The target is a tail fiber assembly protein from Xenorhabdus.

Target sequence: MNIYIDKNGFVDYQITPVPENLDNYLVVEVDDDIDLSDKIFDVQSGRFVIDIARLVRQSEREKQHRMSLASNSIAPLQYAVELDMATNKERDSLTEWKRYCVLLNRVDCSSAPDIDWPTAPE

Starting minibinder: SVESRDGIYTVRFENLTLKQASDTAVYLARLREALKGDREIARLLKVVMKHMERVLDAAEEAGRPSISGAPKLNGSENAFIVDEYLQYAISQQ

The two are predicted to dock like this:
Amino acid sequence: MNIYIDKNGFVDYQITPVPENLDNYLVVEVDDDIDLSDKIFDVQSGRFVIDIARLVRQSEREKQHRMSLASNSIAPLQYAVELDMATNKERDSLTEWKRYCVLLNRVDCSSAPDIDWPTAPE
Amino acid sequence: SVESRDGIYTVRFENLTLKQASDTAVYLARLREALKGDREIARLLKVVMKHMERVLDAAEEAGRPSISGAPKLNGSENAFIVDEYLQYAISQQ
Repeated sequence: MNIYIDKNGFVDYQITPVPENLDNYLVVEVDDDIDLSDKIFDVQSGRFVIDIARLVRQSEREKQHRMSLASNSIAPLQYAVELDMATNKERDSLTEWKRYCVLLNRVDCSSAPDIDWPTAPE
Repeated sequence: SVESRDGIYTVRFENLTLKQASDTAVYLARLREALKGDREIARLLKVVMKHMERVLDAAEEAGRPSISGAPKLNGSENAFIVDEYLQYAISQQ
């Protein structure tokens, strides 16, 4: 199959419509069963290489998503503590969530895809 | 939403905040991994997800508050299934 490559990346024409104006495209022929899902075309080498920058950005979004969910879990527990209404279970849960956030904040997304995500409480 | 014209399927998302879009992209990435047994659906989700990521990256750089997009999928009625997955993902964020 033909892959049409522009300044923004590549287009898999099996799924995405063939561009109307090909003057701004490099055309590369590849095997029909190739998997380019995590790849970007490197013009200098003439090969598809792993798109590390995209994987890093995906990991950054994952980290932010996990931080947001943790904040939602922490807020009511923190209010219970501040109002002197917390049970022992709620105090323990708050401690576990705070520990998770500390570990999560330390995650280095530049190591993508080799990231050791901490396990969320509950 | 999805529209079909001349065998081209347009899958549309509109007015997502940057947080909604980011959280949606995370959800779609996880869903795509879970759908490894249906290669066409997983590939179509990848196209939509990569388009959303590109638009999100541009909006973050430009300081825009929200994003919309309408990626086109060539020749596949599975675009309706992909739209269902997309709209569900958005609704959860």

The structures here were computed rather than measured, so read every binding effect as a prediction.

## Step 1: R30K+L56V

The binder's Arg30, on helix 1, formed a salt bridge with target Glu62, while its Leu56, on helix 2, rested against target Arg61. In the model, R30K+L56V appeared to leave the binder far worse at binding. No reliable bound arrangement emerged. Both swaps kept the chemical class but shortened the side chain, so reach may matter.

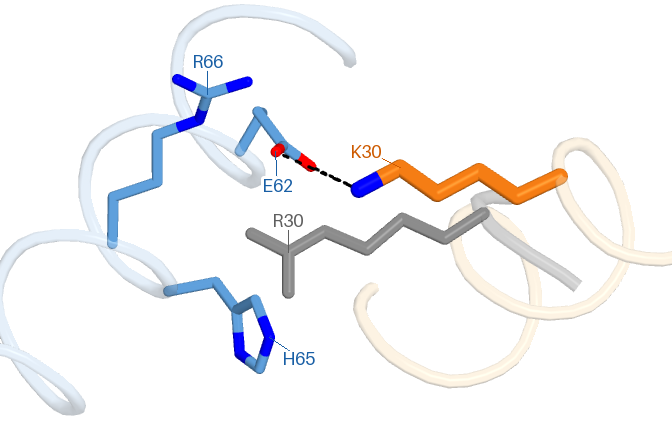
R30K near target Glu62, His65 and Arg66, with the old side chain gray, the new one orange and target residues blue. Here and below, any dashes link polar atoms that lie close in one sampled model; the description keeps to bonds found in a majority of the models.

## Step 2: V26K+R30I

On helix 1, Val26 nestled among target Arg61, Glu62 and His65, a turn from the binder's Arg30 salt bridge. Introducing V26K+R30I severely compromised predicted affinity. The binder could not be placed with confidence. Lysine may sit poorly beside target Arg61, and isoleucine cannot pair with an acid.

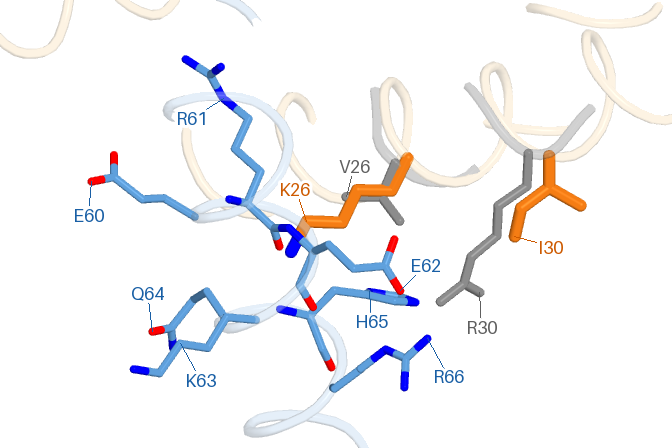
V26K+R30I laid onto the parent's pose, near target Arg61, Glu62, His65 and Arg66.

## Step 3: K50Y+D57R

On helix 2, Lys50 lay against target Arg54, and Asp57 paired with target Arg57 and Arg61. Binding-wise, the K50Y+D57R variant was predicted to be badly impaired. Its docking was uncertain. Pointing an arginine at other arginines plausibly caused repulsion, though the bulky tyrosine may have contributed.

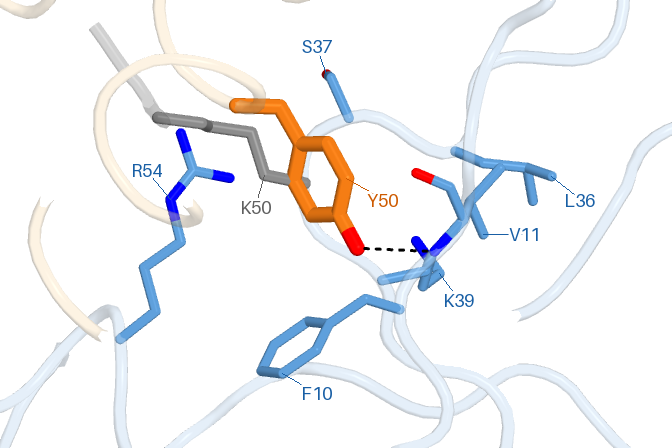
K50Y among target Phe10, Leu36, Ser37 and Arg54.

## Step 4: V26Q+E53T

Binder Val26 touched target Arg61, Glu62 and His65, while Glu53 on helix 2 bridged to target Arg54 and hydrogen-bonded to target Gln58. V26Q+E53T rendered the modelled binder much less potent at binding. No convincing complex formed. Glutamine may be too long and polar for valine's spot, and threonine lacks glutamate's charge and reach.

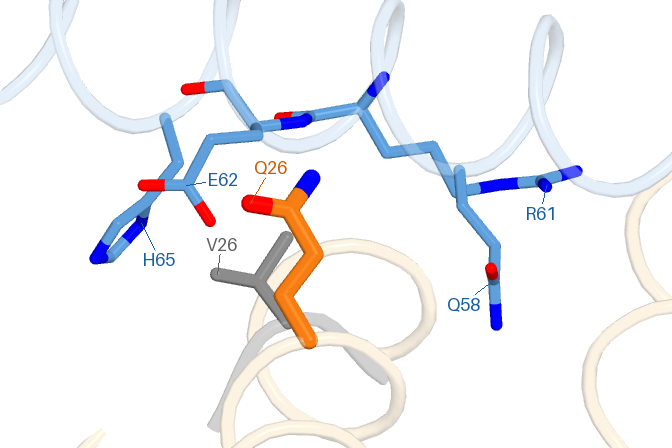
V26Q overlaid on the parent's pose, with target Gln58, Arg61, Glu62 and His65.

## Step 5: S22L+N74P

Ser22 on helix 1 touched target Arg61. Asn74, on binder strand 4, lay along target Ile15, Thr16 and Pro17, hydrogen-bonding to Ile15 backbone to backbone. The computed binding call for S22L+N74P was a large loss. The new contacts could not be trusted, but proline lacks a backbone NH and suits strand pairing poorly, and leucine could crowd the target's arginine.

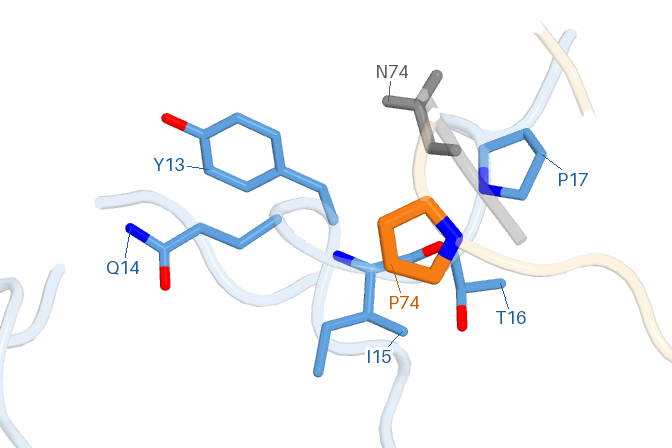
N74P placed on the parent's pose, beside target Ile15, Thr16 and Pro17.

## Step 6: D57L+N74D

Binder Asp57 held target Arg57 and Arg61, and binder Asn74 held the target's Ile15 loop. Put simply, D57L+N74D was predicted to make the binder stick far less tightly. Its position became unclear. Leucine cannot form salt bridges, and aspartate may be costly to tuck against a largely nonpolar loop.

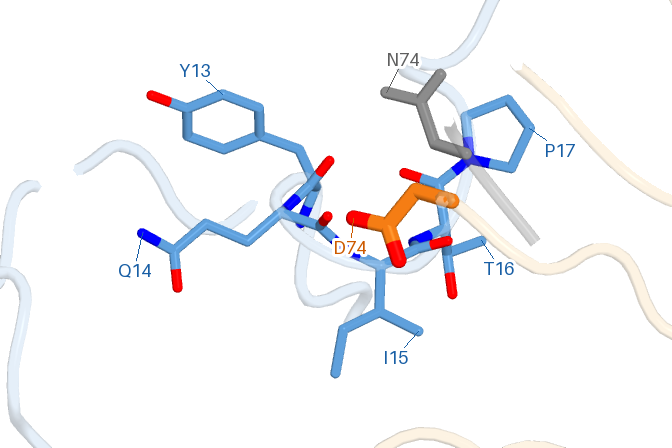
N74D on the parent's pose, along target Tyr13 through Pro17.

## Step 7: D23Q+R30N

On helix 1, Asp23 hydrogen-bonded to target His65, and Arg30 paired with target Glu62. In the model, D23Q+R30N appeared to leave binding much worse. No dependable placement was found. Neutral amides may be poor substitutes for these charged groups, though their effects were not separated.

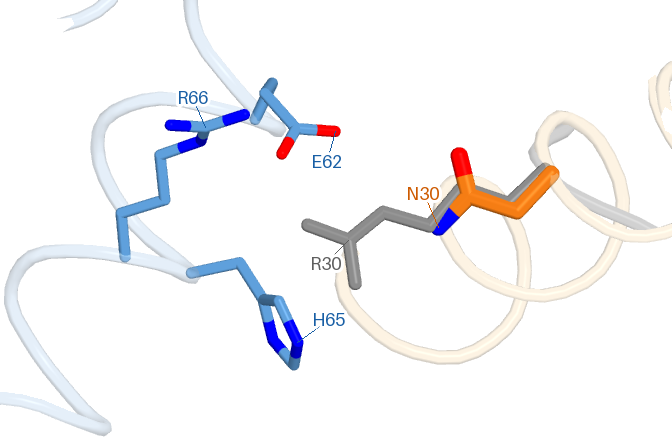
R30N superimposed on the parent's pose, facing target Glu62, His65 and Arg66.

## Step 8: A29R+K50R

Ala29 on helix 1 had no steady target contact, and binder Lys50 leaned on target Arg54. Introduced together, A29R+K50R gave improved predicted affinity, and this variant became the parent.

The new Arg29 reached across target Gln58 to form a salt bridge with target Glu62. Binder Arg50 hydrogen-bonded to the backbone of target Ser37, despite the nearby positive charge of target Arg54. Arginine's reach and hydrogen-bonding capacity probably helped at one or both sites.

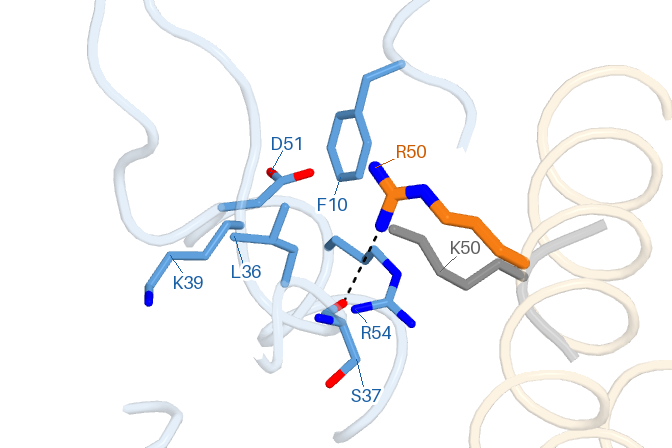
K50R with target Phe10, Leu36, Ser37, Lys39 and Arg54.

## Step 9: S22E+N74L

Binder Ser22 still touched target Arg61, and binder Asn74 now also hydrogen-bonded to the backbone of target Thr16. In predicted binding, S22E+N74L was heavily impaired. The model offered no credible complex. Leucine has no side-chain amide for hydrogen bonding, and glutamate may have been too large despite its complementary charge.

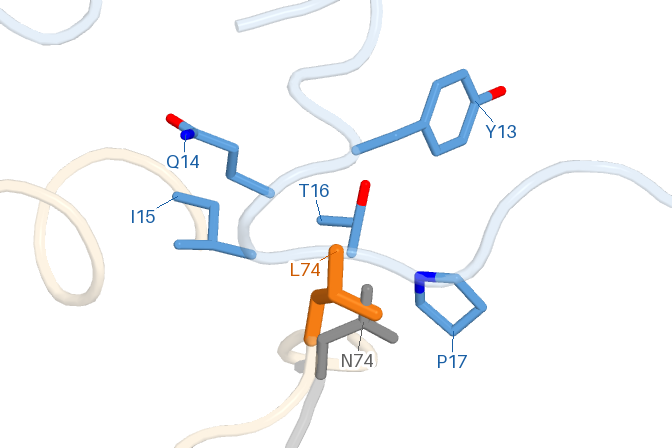
N74L laid onto the parent's pose, next to target Ile15, Thr16 and Pro17.

## Step 10: K19E+E53T

Lys19 on helix 1 hydrogen-bonded to target Ser68, and binder Glu53 engaged target Arg54 and Gln58. K19E+E53T rendered the design a far less potent binder in the prediction. Its placement was unresolved. This echoed step 4 and suggests that Glu53 matters, although E53T never came alone.

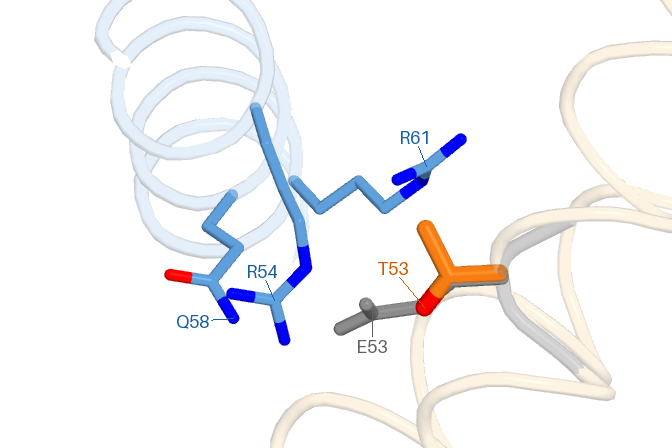
E53T overlaid on the parent's pose, with target Arg54, Gln58 and Arg61.

## Step 11: R29D+N74P

Binder Arg29 contacted target Gln58 and Glu62, while binder Asn74 paired with the target's Ile15 loop. The computed binding call for R29D+N74P was a loss.

Binder Asp29 hydrogen-bonded to target Gln58 but made no salt bridge, and Pro74 only grazed target Gln14. The binder shifted, and its Leu44 and Val47 came away from target Ile15, suggesting that this nonpolar packing depends on anchors elsewhere.

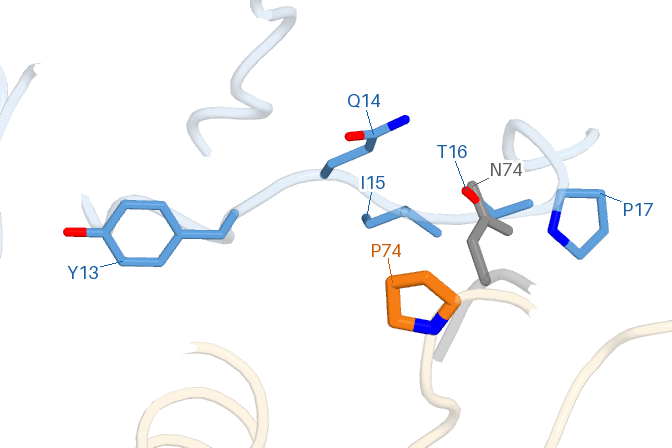
N74P beside target Gln14, Ile15, Thr16 and Pro17.

## Step 12: R32Q+K46E

Arg32 on helix 1 just brushed target Ser37, and Lys46 on helix 2 rested against the same serine. Put simply, R32Q+K46E made the modelled binder stick more tightly, and both swaps were carried forward.

Binder Gln32 remained peripheral, while Glu46 kept the serine contact and added a salt bridge to target Arg54. That charge reversal is the likelier contributor, though it was not isolated. Elsewhere, binder Arg29 switched from target Glu62 to Asp38, and binder Glu60 lost its bridge to target Arg61.

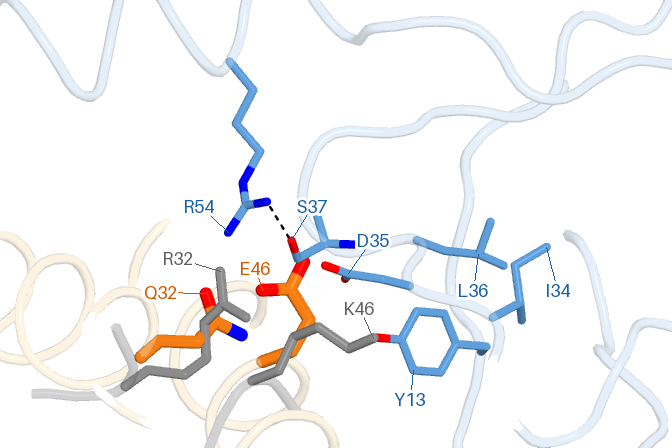
R32Q+K46E near target Leu36, Ser37 and Arg54.

## Step 13: D23E+E40L

Binder Asp23 hydrogen-bonded to target His65, while Glu40 on helix 2 had no lasting target contact. In the model, D23E+E40L appeared to leave binding about the same, so the parent stayed. Binder Glu23 preserved the histidine contacts and Leu40 scarcely reached target Ile15, which may explain why little changed.

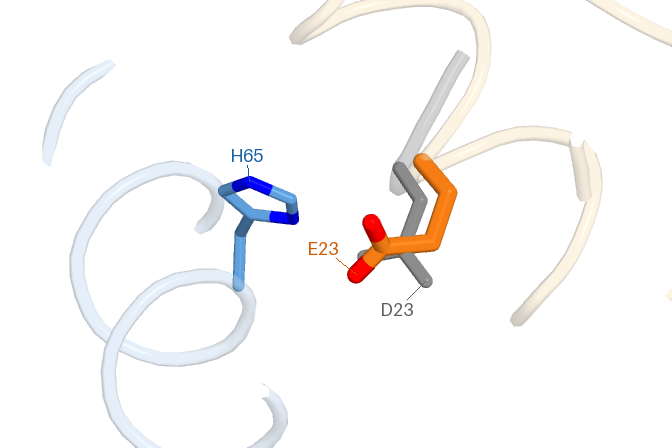
D23E beside target His65.

## Step 14: S22D+R39P

Binder Ser22 touched target Arg61, and Arg39, in a binder loop, hydrogen-bonded to the backbone of target Asp33. Introducing S22D+R39P sharply compromised computed affinity.

Binder Asp22 gained a salt bridge to target Arg61, but Pro39 made no steady contact. The binder's Arg29 and Arg43 also lost their holds on target Asp38 and Ile34, respectively. Proline may have distorted the loop, or aspartate may have fitted poorly despite its charge.

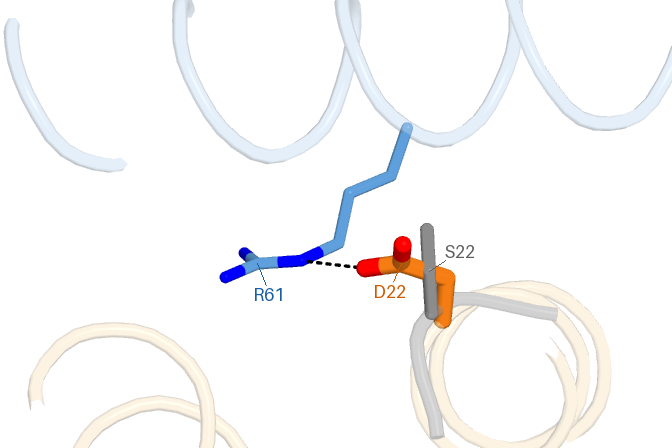
S22D next to target Arg61.

## Step 15: R39K+E40L

Binder Arg39 contacted target Asp33, while its neighbour Glu40 had no steady partner. Binding-wise, R39K+E40L was predicted to be essentially unchanged, and it was not kept.

Binder Lys39 let go of the target, Leu40 skimmed target Ile15, and binder Glu60 traded target Arg57 for Arg61. The Asp33 contact therefore looks dispensable, and losing it probably does not explain step 14.

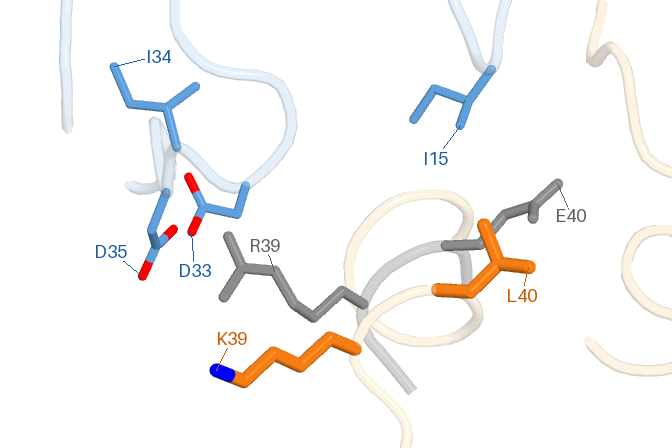
R39K+E40L with target Ile15, Asp33, Ile34 and Asp35.

## Step 16: K19H+S22Y

On helix 1, Lys19 bonded to target Ser68, and Ser22 sat against target Arg61. K19H+S22Y rendered predicted binding much weaker. Binder His19 hydrogen-bonded to target Gln64 instead, and Tyr22 lay against target Arg61 and Gln64. These contacts do not explain so large a drop.

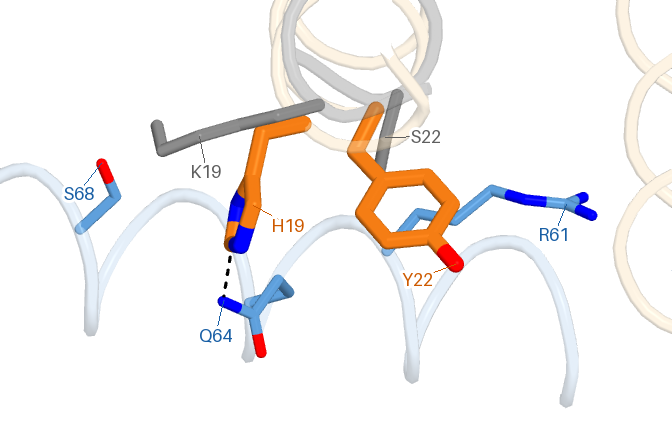
K19H+S22Y facing target Arg61, Gln64 and Ser68.

## Step 17: Q32R+E40V

Binder Gln32 made only glancing contact with target Ser37, and binder Glu40 had no regular partner. The computed binding call for Q32R+E40V was a gain, and both swaps were kept.

The restored Arg32 formed a salt bridge with target Asp38, although close to target Arg54. Binder Arg29 returned from target Asp38 to Glu62, and binder Glu60 regained target Arg61. Engaging both target acids at once may have helped. Val40 made no steady contact, but an indirect contribution cannot be excluded.

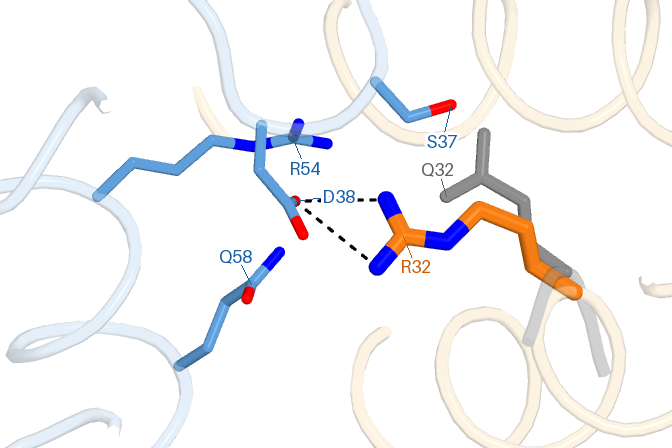
Q32R among target Ser37, Asp38, Arg54 and Gln58.

## What this target wants

The best design carried A29R+E40V+K46E+K50R and ranked far above the start in predicted binding.

Final sequence: SVESRDGIYTVRFENLTLKQASDTAVYLRRLREALKGDRVIARLLEVVMRHMERVLDAAEEAGRPSISGAPKLNGSENAFIVDEYLQYAISQQ

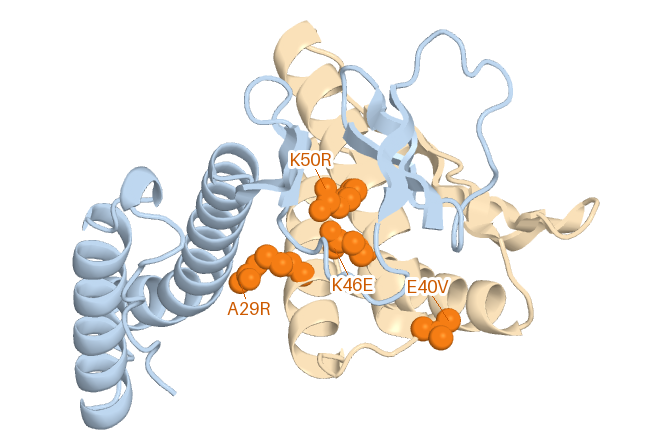
The final complex, with the target pale blue, the binder pale orange and side chains that differ from the start as orange spheres.

The predictions favor acids on binder helix 2 facing the target's arginines: Glu46 and Glu53 for target Arg54, Asp57 for target Arg57 and Arg61, and Glu60 for target Arg61. On helix 1 they favor arginines, with Arg29 and Arg30 meeting target Glu62 and Arg32 meeting target Asp38. Binder Arg50 adds hydrogen bonds to the backbone of target Leu36 and Lys39.

Around those charges, the models prefer a small Ser22, a compact nonpolar Val26 and Leu56 on the binder, all against target Arg61. Binder Lys19 reaches target Ser68, and either acid at binder position 23 suits target His65. The target's Ile15 loop is best served by the binder's nonpolar Leu44 and Val47 and its hydrogen-bonding Asn74.

Because swaps came in pairs, individual assignments remain inferences. Still, the predictions argue against enlarging binder Ser22, making Val26 polar, replacing Arg30 or Asn74, removing the acids at 53 and 57, or putting proline at 39. A new salt bridge alone did not guarantee better predicted binding, so check what each swap disturbs as well as what it adds.